User: The target is a bAvd-like domain-containing protein from Gammaproteobacteria, possibly just one domain of it: MSSKAERHFDARQSLAIIDRYDEAAGYIYQRVQQSPKRHGRYRDKLLDAVLAVPGLLYAAAKSGQVSRLYVADAALAELRWLLRFAAHKDRRIISHHQQTHAEVLLAEVGKMLGEWIKKKTAR

The starting binder is a nanobody of 113 residues: QVQLQESGGGLVQPGGSLRLSCAASGTIVGTSVMGWYRQAPGKERELVASILNTGFTLYAESVEGRFTISRDNVKNTLYLQMNSLKPEDTAMYYCRDFSSNSWGQGTQVTVSS

Backbone model:
Amino acid sequence: MSSKAERHFDARQSLAIIDRYDEAAGYIYQRVQQSPKRHGRYRDKLLDAVLAVPGLLYAAAKSGQVSRLYVADAALAELRWLLRFAAHKDRRIISHHQQTHAEVLLAEVGKMLGEWIKKKTAR
Amino acid sequence: QVQLQESGGGLVQPGGSLRLSCAASGTIVGTSVMGWYRQAPGKERELVASILNTGFTLYAESVEGRFTISRDNVKNTLYLQMNSLKPEDTAMYYCRDFSSNSWGQGTQVTVSS
């Protein structure tokens, strides 16, 4: 009974977060795709990091394991670092404004994930 | 449902100041990710300033140092203090609650000599 209710809760959380992440991912994807081709290796790494997040959230929901939520949270942290790296003046793969906008969109995603973790760890 | 109402726009001279307000209901400004966007004629709506649920603030480069986002949790209201206004700040300004993905109707800011 509690396991079934827990599974439904986790499924709803993952879907809500992934729905919100779509805006952030779409924004990042478009801006990075428009970047200069000389940064191809970093661009591919950034895009890989962007596209990996939904799978990690689905895995967390399906398993019910809080450890998988921490993996997803770490993936968001890596993505934020990659955005800051991409916005650096020496690289300018994206602009500072674009990096800031993406950070705000990801902040809501991070808040939702943090709330999910908090509920799973019984506060 | 979440409702957001902006106010405080108007006509000012370059170098002037305005304070925009966004009164919220159906959401808690103090625990939400909130932001101000602006849209000038013929341009895309752009993020100007945001305040994270943690209280950290982020600004577009074009307004950093001139604009300040803040909130009043008692009044459940988001603010944008705009100083040293320039003609390029002329736009319709919108409040957004990221948590509910809700937008206000906007308030016009016009900076003209």

What is the site like?

Model: It is mostly helical. The target presents Arg20, Glu23 and Arg31 from early in its chain, along with a stretch from His96 to Lys111 in which hydrophobic Val104, Leu105 and Ala107 lie among polar and charged residues. Numbering is sequential along each chain, so the nanobody's positions follow no antibody scheme. All structures here are computed, as is every judgment of whether binding rises, falls or holds.

User: With the starting nanobody as the baseline, what happens on changing its Ser99 to Asn, in CDR3?

Model: Ser99 has no known partners, since the starting nanobody cannot be placed reliably on the target. The mutant scores below the baseline. Its placement is uncertain too, so no contact explains the drop.

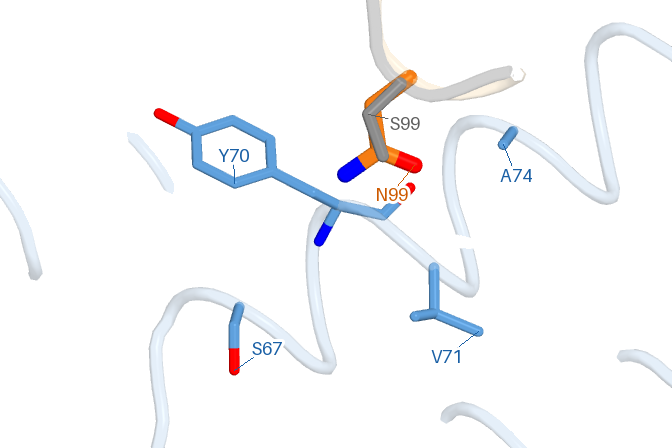
Ser99 to Asn, with the old binder overlaid on the new pose, showing the old side chain in gray, the new one in orange and target Ser67, Tyr70, Val71 and Ala74 in blue. Each close-up shows one of several predicted models, with close polar atoms joined by dashes; the discussion ignores those that don't recur across predictions.

User: And next door in the binder, Ser100 to Asn?

Model: This serine has no dependable contacts either. The substitution is predicted to impair binding. Asparagine offers a larger polar group, but the pose stays unresolved and the cause is unclear.

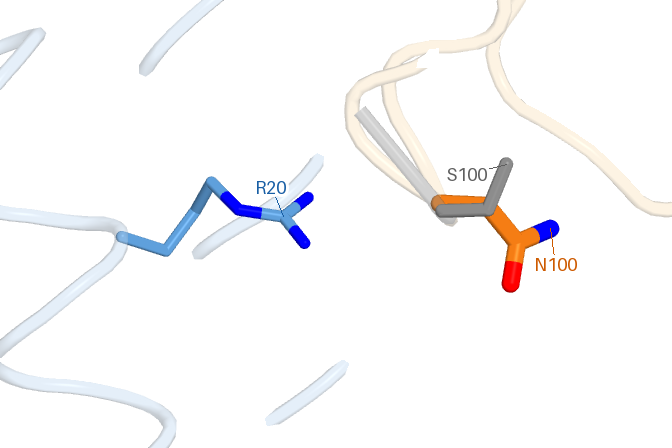
Ser100 to Asn, beside target Arg20.

User: What about binder Ser99 to Thr?

Model: Again the serine's partners are unknown, and the mutant is expected to be a weaker binder. Threonine keeps the hydroxyl and adds a methyl, but without a trustworthy pose that methyl cannot be tied to any clash.

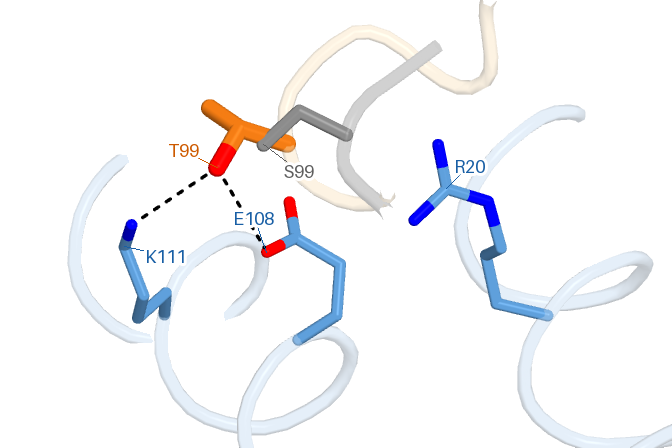
Ser99 to Thr, with target Arg20, Glu108 and Lys111.

User: How does Ser99 to Tyr fare?

Model: Replacing the same unplaced serine with a ring is expected to reduce affinity. No reliable pose emerges. All three larger residues fall below serine, which hints at a preference for something small, so the starting sequence remains the baseline.

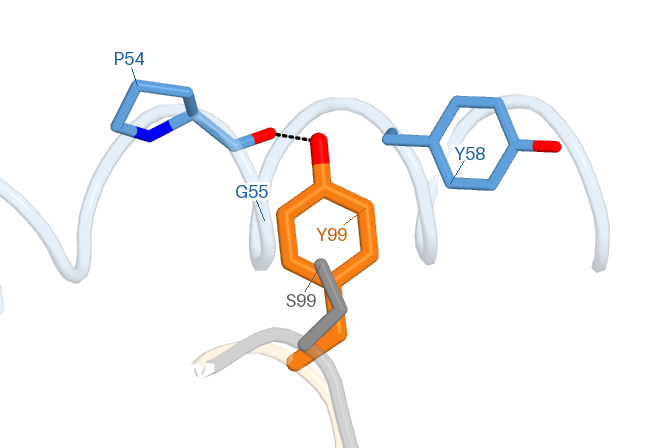
Ser99 to Tyr, with the old binder overlaid on the new pose, near target Pro54, Gly55 and Tyr58.

User: Moving to the binder's CDR2, what does Asn53 to Asp do?

Model: Asn53 has no assignable contacts in the baseline. This mutant is expected to be a much stronger binder. The nanobody now takes a credible pose, with Asp53 resting against target Lys111. Aspartate is nearly the same shape as asparagine but negatively charged, so attraction to the lysine is the likely reason, although no salt bridge is evident. The Asp53 mutant becomes the baseline.

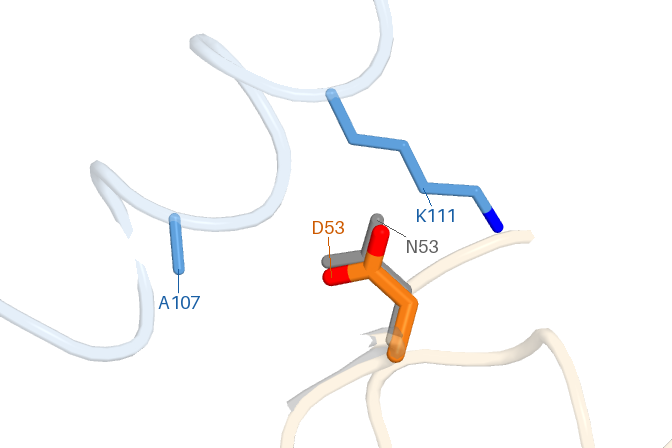
Asn53 to Asp, with target Ala107 and Lys111.

User: Also in CDR2, what about Leu58 to Gln?

Model: Leu58 grazes target Thr100, Glu103 and Val104. The mutant scores far below the baseline and can no longer be placed reliably. Even light contact may benefit from a nonpolar side chain, since an amide beside Val104 could shed water without gaining a hydrogen bond in return.

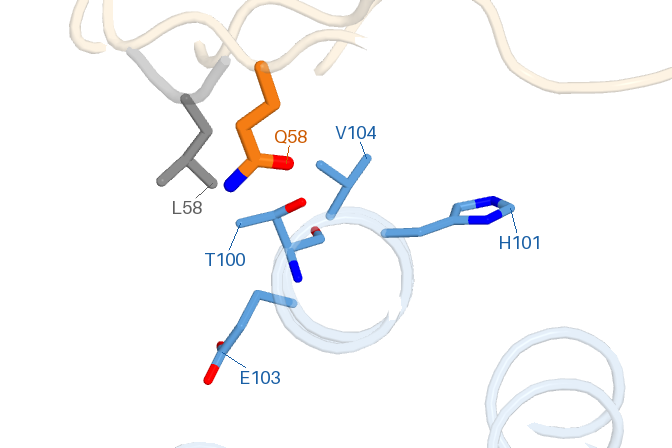
Leu58 to Gln, with target Thr100, His101, Glu103 and Val104.

User: Suppose the binder's Asp53 goes to Gly.

Model: Asp53 lies against target Lys111, and removing it is predicted to impair binding severely. The pose becomes uncertain. Glycine supplies neither charge nor a side chain for contact, and it may also loosen the loop.

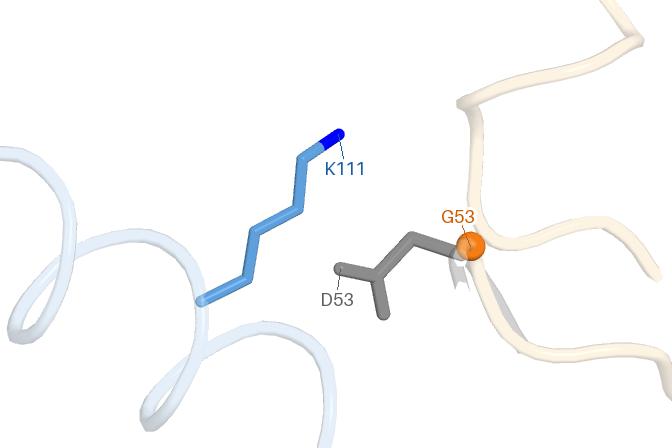
Asp53 to Gly, overlaid on the earlier design's pose, beside target Lys111.

User: In CDR1, what comes of Val33 to Tyr?

Model: Val33 makes only slight contact with target Val104, Glu108 and Lys111. A large reduction in affinity is expected, and no convincing pose remains. The ring may be too bulky for the space against this helix.

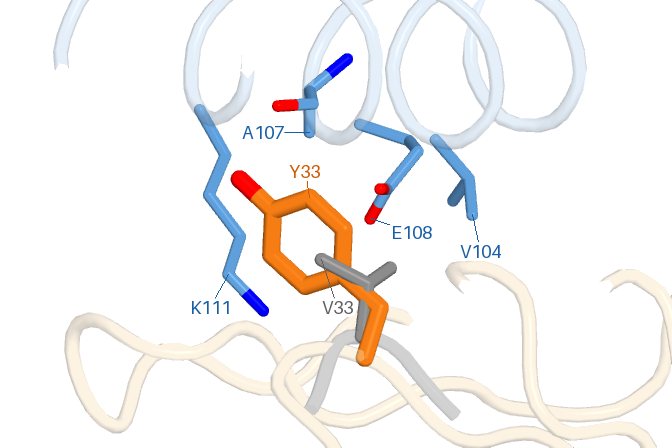
Val33 to Tyr, overlaid on the earlier design's pose, with target Val104, Ala107, Glu108 and Lys111.

User: And binder Asp53 to Glu?

Model: The aspartate's partner is target Lys111. The mutant scores about level with the baseline, and Glu53 leans on the same lysine. With both acids doing far better than asparagine or glycine, charge appears to matter more than exact length. The baseline keeps Asp53.

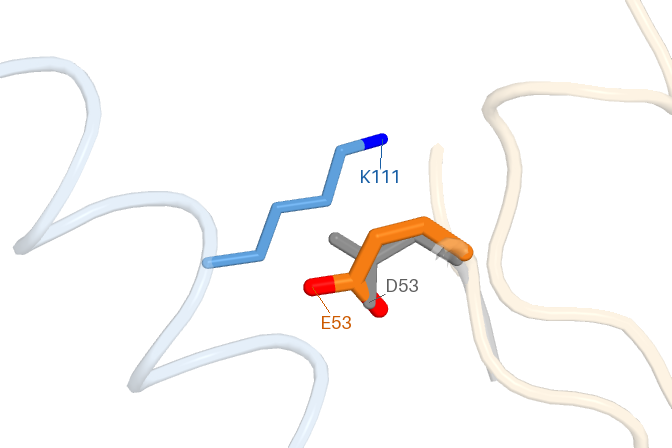
Asp53 to Glu, beside target Lys111.

User: Back in CDR3, what about Ser99 to Gly?

Model: In the current baseline, Ser99 hydrogen-bonds to target Glu108 and Lys111. The mutant is expected to be a far weaker binder, and its placement is unreliable. A hydroxyl can both donate and accept hydrogen bonds, which suits a spot between an acid and a base. Glycine has no such group, so smallness alone seems insufficient.

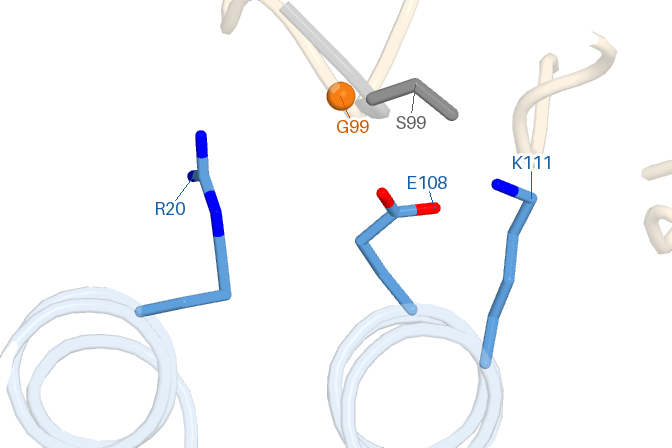
Ser99 to Gly, with target Arg20, Glu108 and Lys111.

User: What does the binder's neighbouring Phe98 to Trp do?

Model: Phe98 sits against target Val104, Leu105 and Glu108, while its backbone hydrogen-bonds to target Arg20. The substitution is predicted to impair binding greatly, leaving no dependable pose. Tryptophan is aromatic too, but its larger ring system may not fit where the phenyl ring does.

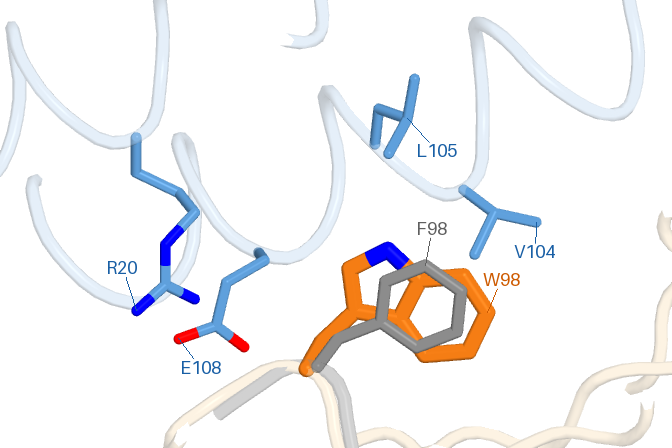
Phe98 to Trp, overlaid on the earlier design's pose, with target Arg20, Val104, Leu105 and Glu108.

User: How about Val33 to Ile in CDR1?

Model: The valine only brushes target Val104, Glu108 and Lys111. This substitution is expected to enhance affinity greatly. Ile33 settles against target Ala107 and Glu108, and CDR3 gains contacts too: the backbone of Ser99 hydrogen-bonds to target Arg20, and binder Asn101 rests on that arginine. One extra carbon probably fills a small gap that tyrosine would overfill. The baseline now carries Ile33 and Asp53.

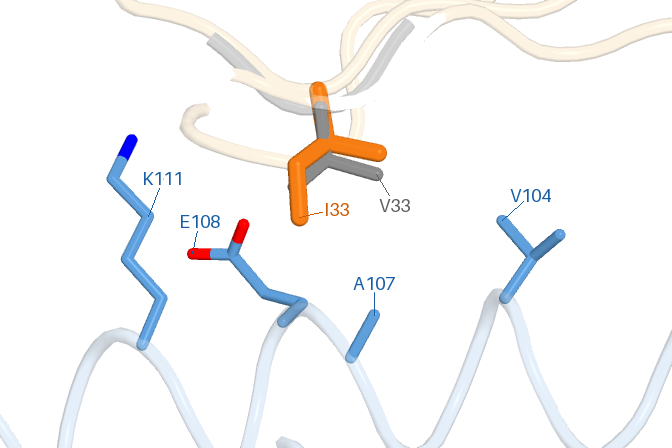
Val33 to Ile, with target Val104, Ala107, Glu108 and Lys111.

User: With Ile33 in place, what does Ser99 to Gly do?

Model: Ser99 now hydrogen-bonds to target Glu108 and Lys111, and through its backbone to target Arg20. The mutant scores far below the baseline. A pose survives this time, but Gly99 merely skims Glu108 and all three hydrogen bonds are gone. Binder Asn101 also leaves Arg20, while binder Leu58 closes onto target Val104. That added contact apparently cannot make up for the lost polar network.

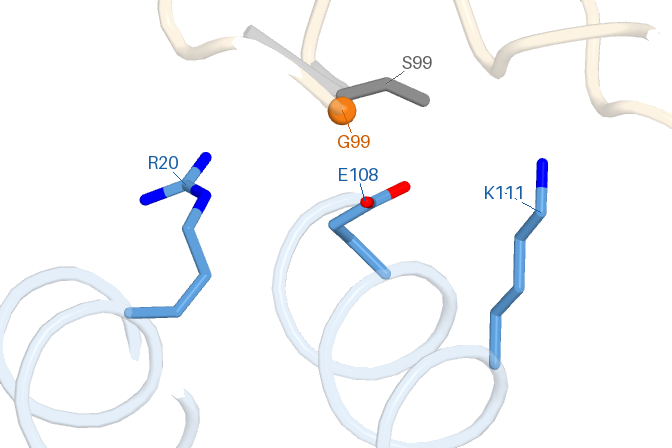
Ser99 to Gly in the Ile33 background, with target Arg20, Glu108 and Lys111.

User: And Asp53 to Trp in CDR2?

Model: Asp53 still rests on target Lys111. The mutant is expected to be a much weaker binder. Trp53 touches the lysine as well, but binder Leu52 loses its contact with target Ala107. Touching Lys111 seems not to be enough: the negative charge is missing, and the bulk may displace the neighbouring leucine.

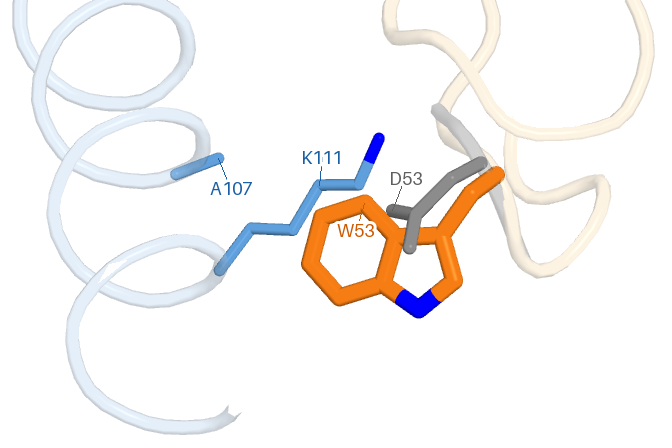
Asp53 to Trp, with target Ala107 and Lys111.

User: What happens with the binder's Arg96 to Gly, in CDR3?

Model: Arg96 forms a salt bridge with target Glu23, while also lying near the like-charged target Arg20. The substitution is expected to reduce affinity sharply. Gly96 holds no consistent contact, and the nanobody adopts a different pose. The salt bridge probably helps orient the binder and outweighs any repulsion, though glycine could also alter the loop's shape.

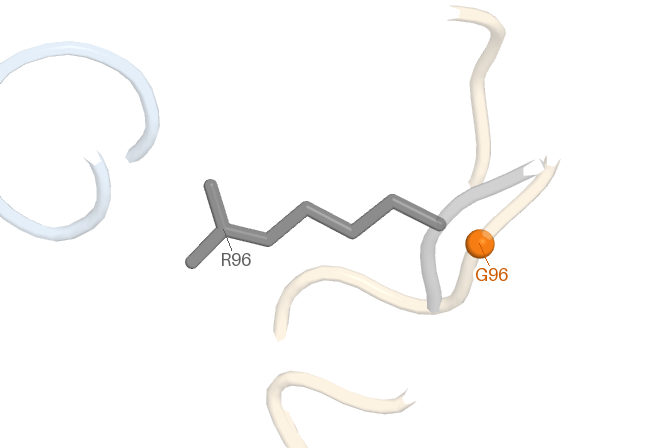
Arg96 to Gly, with the old binder overlaid on the new pose and no target residue near enough to draw.

User: What about Leu58 to Ile in CDR2?

Model: Leu58 lightly touches target Thr100 and Val104 here. Binding is predicted to be essentially unchanged. Ile58 presses more closely on both, while binder Asn101 loses its contact with target Arg20 and binder Arg96 is no longer close to that residue. These shifts may offset one another. Set beside glutamine, the result suggests that nonpolar character matters more than branching. Leu58 stays.

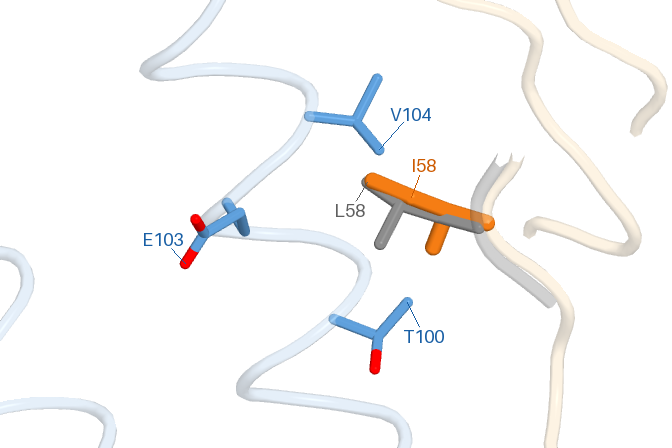
Leu58 to Ile, with target Thr100, Glu103 and Val104.

User: And the same substitution elsewhere in that loop, Leu52 to Ile?

Model: Leu52 nestles against target Ala107. The mutant scores far below the baseline and lacks a reliable pose. The two residues are isomers, so shape is the likely issue: isoleucine branches nearer the backbone, which may spoil the fit to the small alanine or strain the loop.

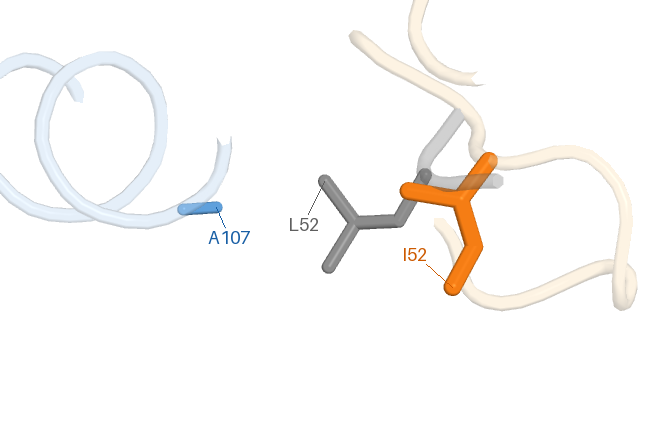
Leu52 to Ile, overlaid on the earlier design's pose, beside target Ala107.

User: What comes of Phe98 to Ser in CDR3?

Model: Phe98 covers target Val104 and Leu105, with its backbone hydrogen-bonded to target Arg20. The substitution is predicted to impair binding heavily, and the nanobody cannot be placed with confidence. Serine probably leaves the hydrophobic patch uncovered. Since tryptophan also scores poorly, the position seems to need a nonpolar group of about phenylalanine's size.

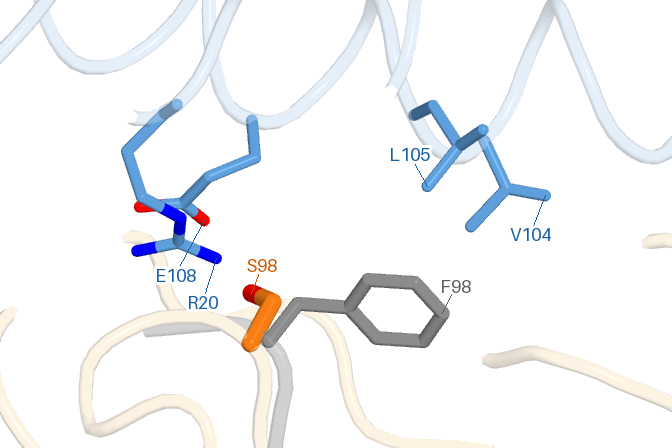
Phe98 to Ser, overlaid on the earlier design's pose, with target Arg20, Val104, Leu105 and Glu108.

User: Which design comes out best overall?

Model: The nanobody carrying Val33 to Ile and Asn53 to Asp. It is expected to be a much stronger binder than the start, and its interface is predicted with confidence.

Its sequence is: QVQLQESGGGLVQPGGSLRLSCAASGTIVGTSIMGWYRQAPGKERELVASILDTGFTLYAESVEGRFTISRDNVKNTLYLQMNSLKPEDTAMYYCRDFSSNSWGQGTQVTVSS

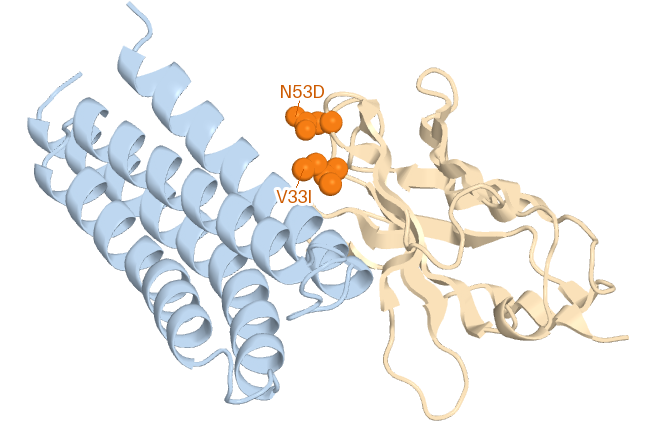
The whole final complex, with the target in pale blue, the binder in pale orange and the side chains that differ from the start as orange spheres.

User: So what does this target want from a binder?

Model: The predictions favor closely fitted nonpolar side chains over target Val104, Leu105 and Ala107. In the binder, that means Phe98, Ile33 and Leu52, with leucine or isoleucine at 58. Around them, they favor polar partners for the target's charges: an acid at binder position 53 beside Lys111, a serine at 99 bridging Glu108 and Lys111, and an arginine at 96 paired with Glu23. The backbone of binder residues 98 and 99 holds target Arg20.

The nanobody's framework also joins the modelled interface, with Tyr37 hydrogen-bonding to target His101, Leu47 against target His101 and Val104, and Glu44 in a salt bridge with target Arg31. These positions are not varied, so their importance is untested.

The predictions disfavor tyrosine at binder position 33, tryptophan at 53 or 98, and glycine at 53, 96 or 99. They also argue against polar replacements at 58 or 98, and against isoleucine at 52, where even an isomer of leucine is expected to cost much of the binding.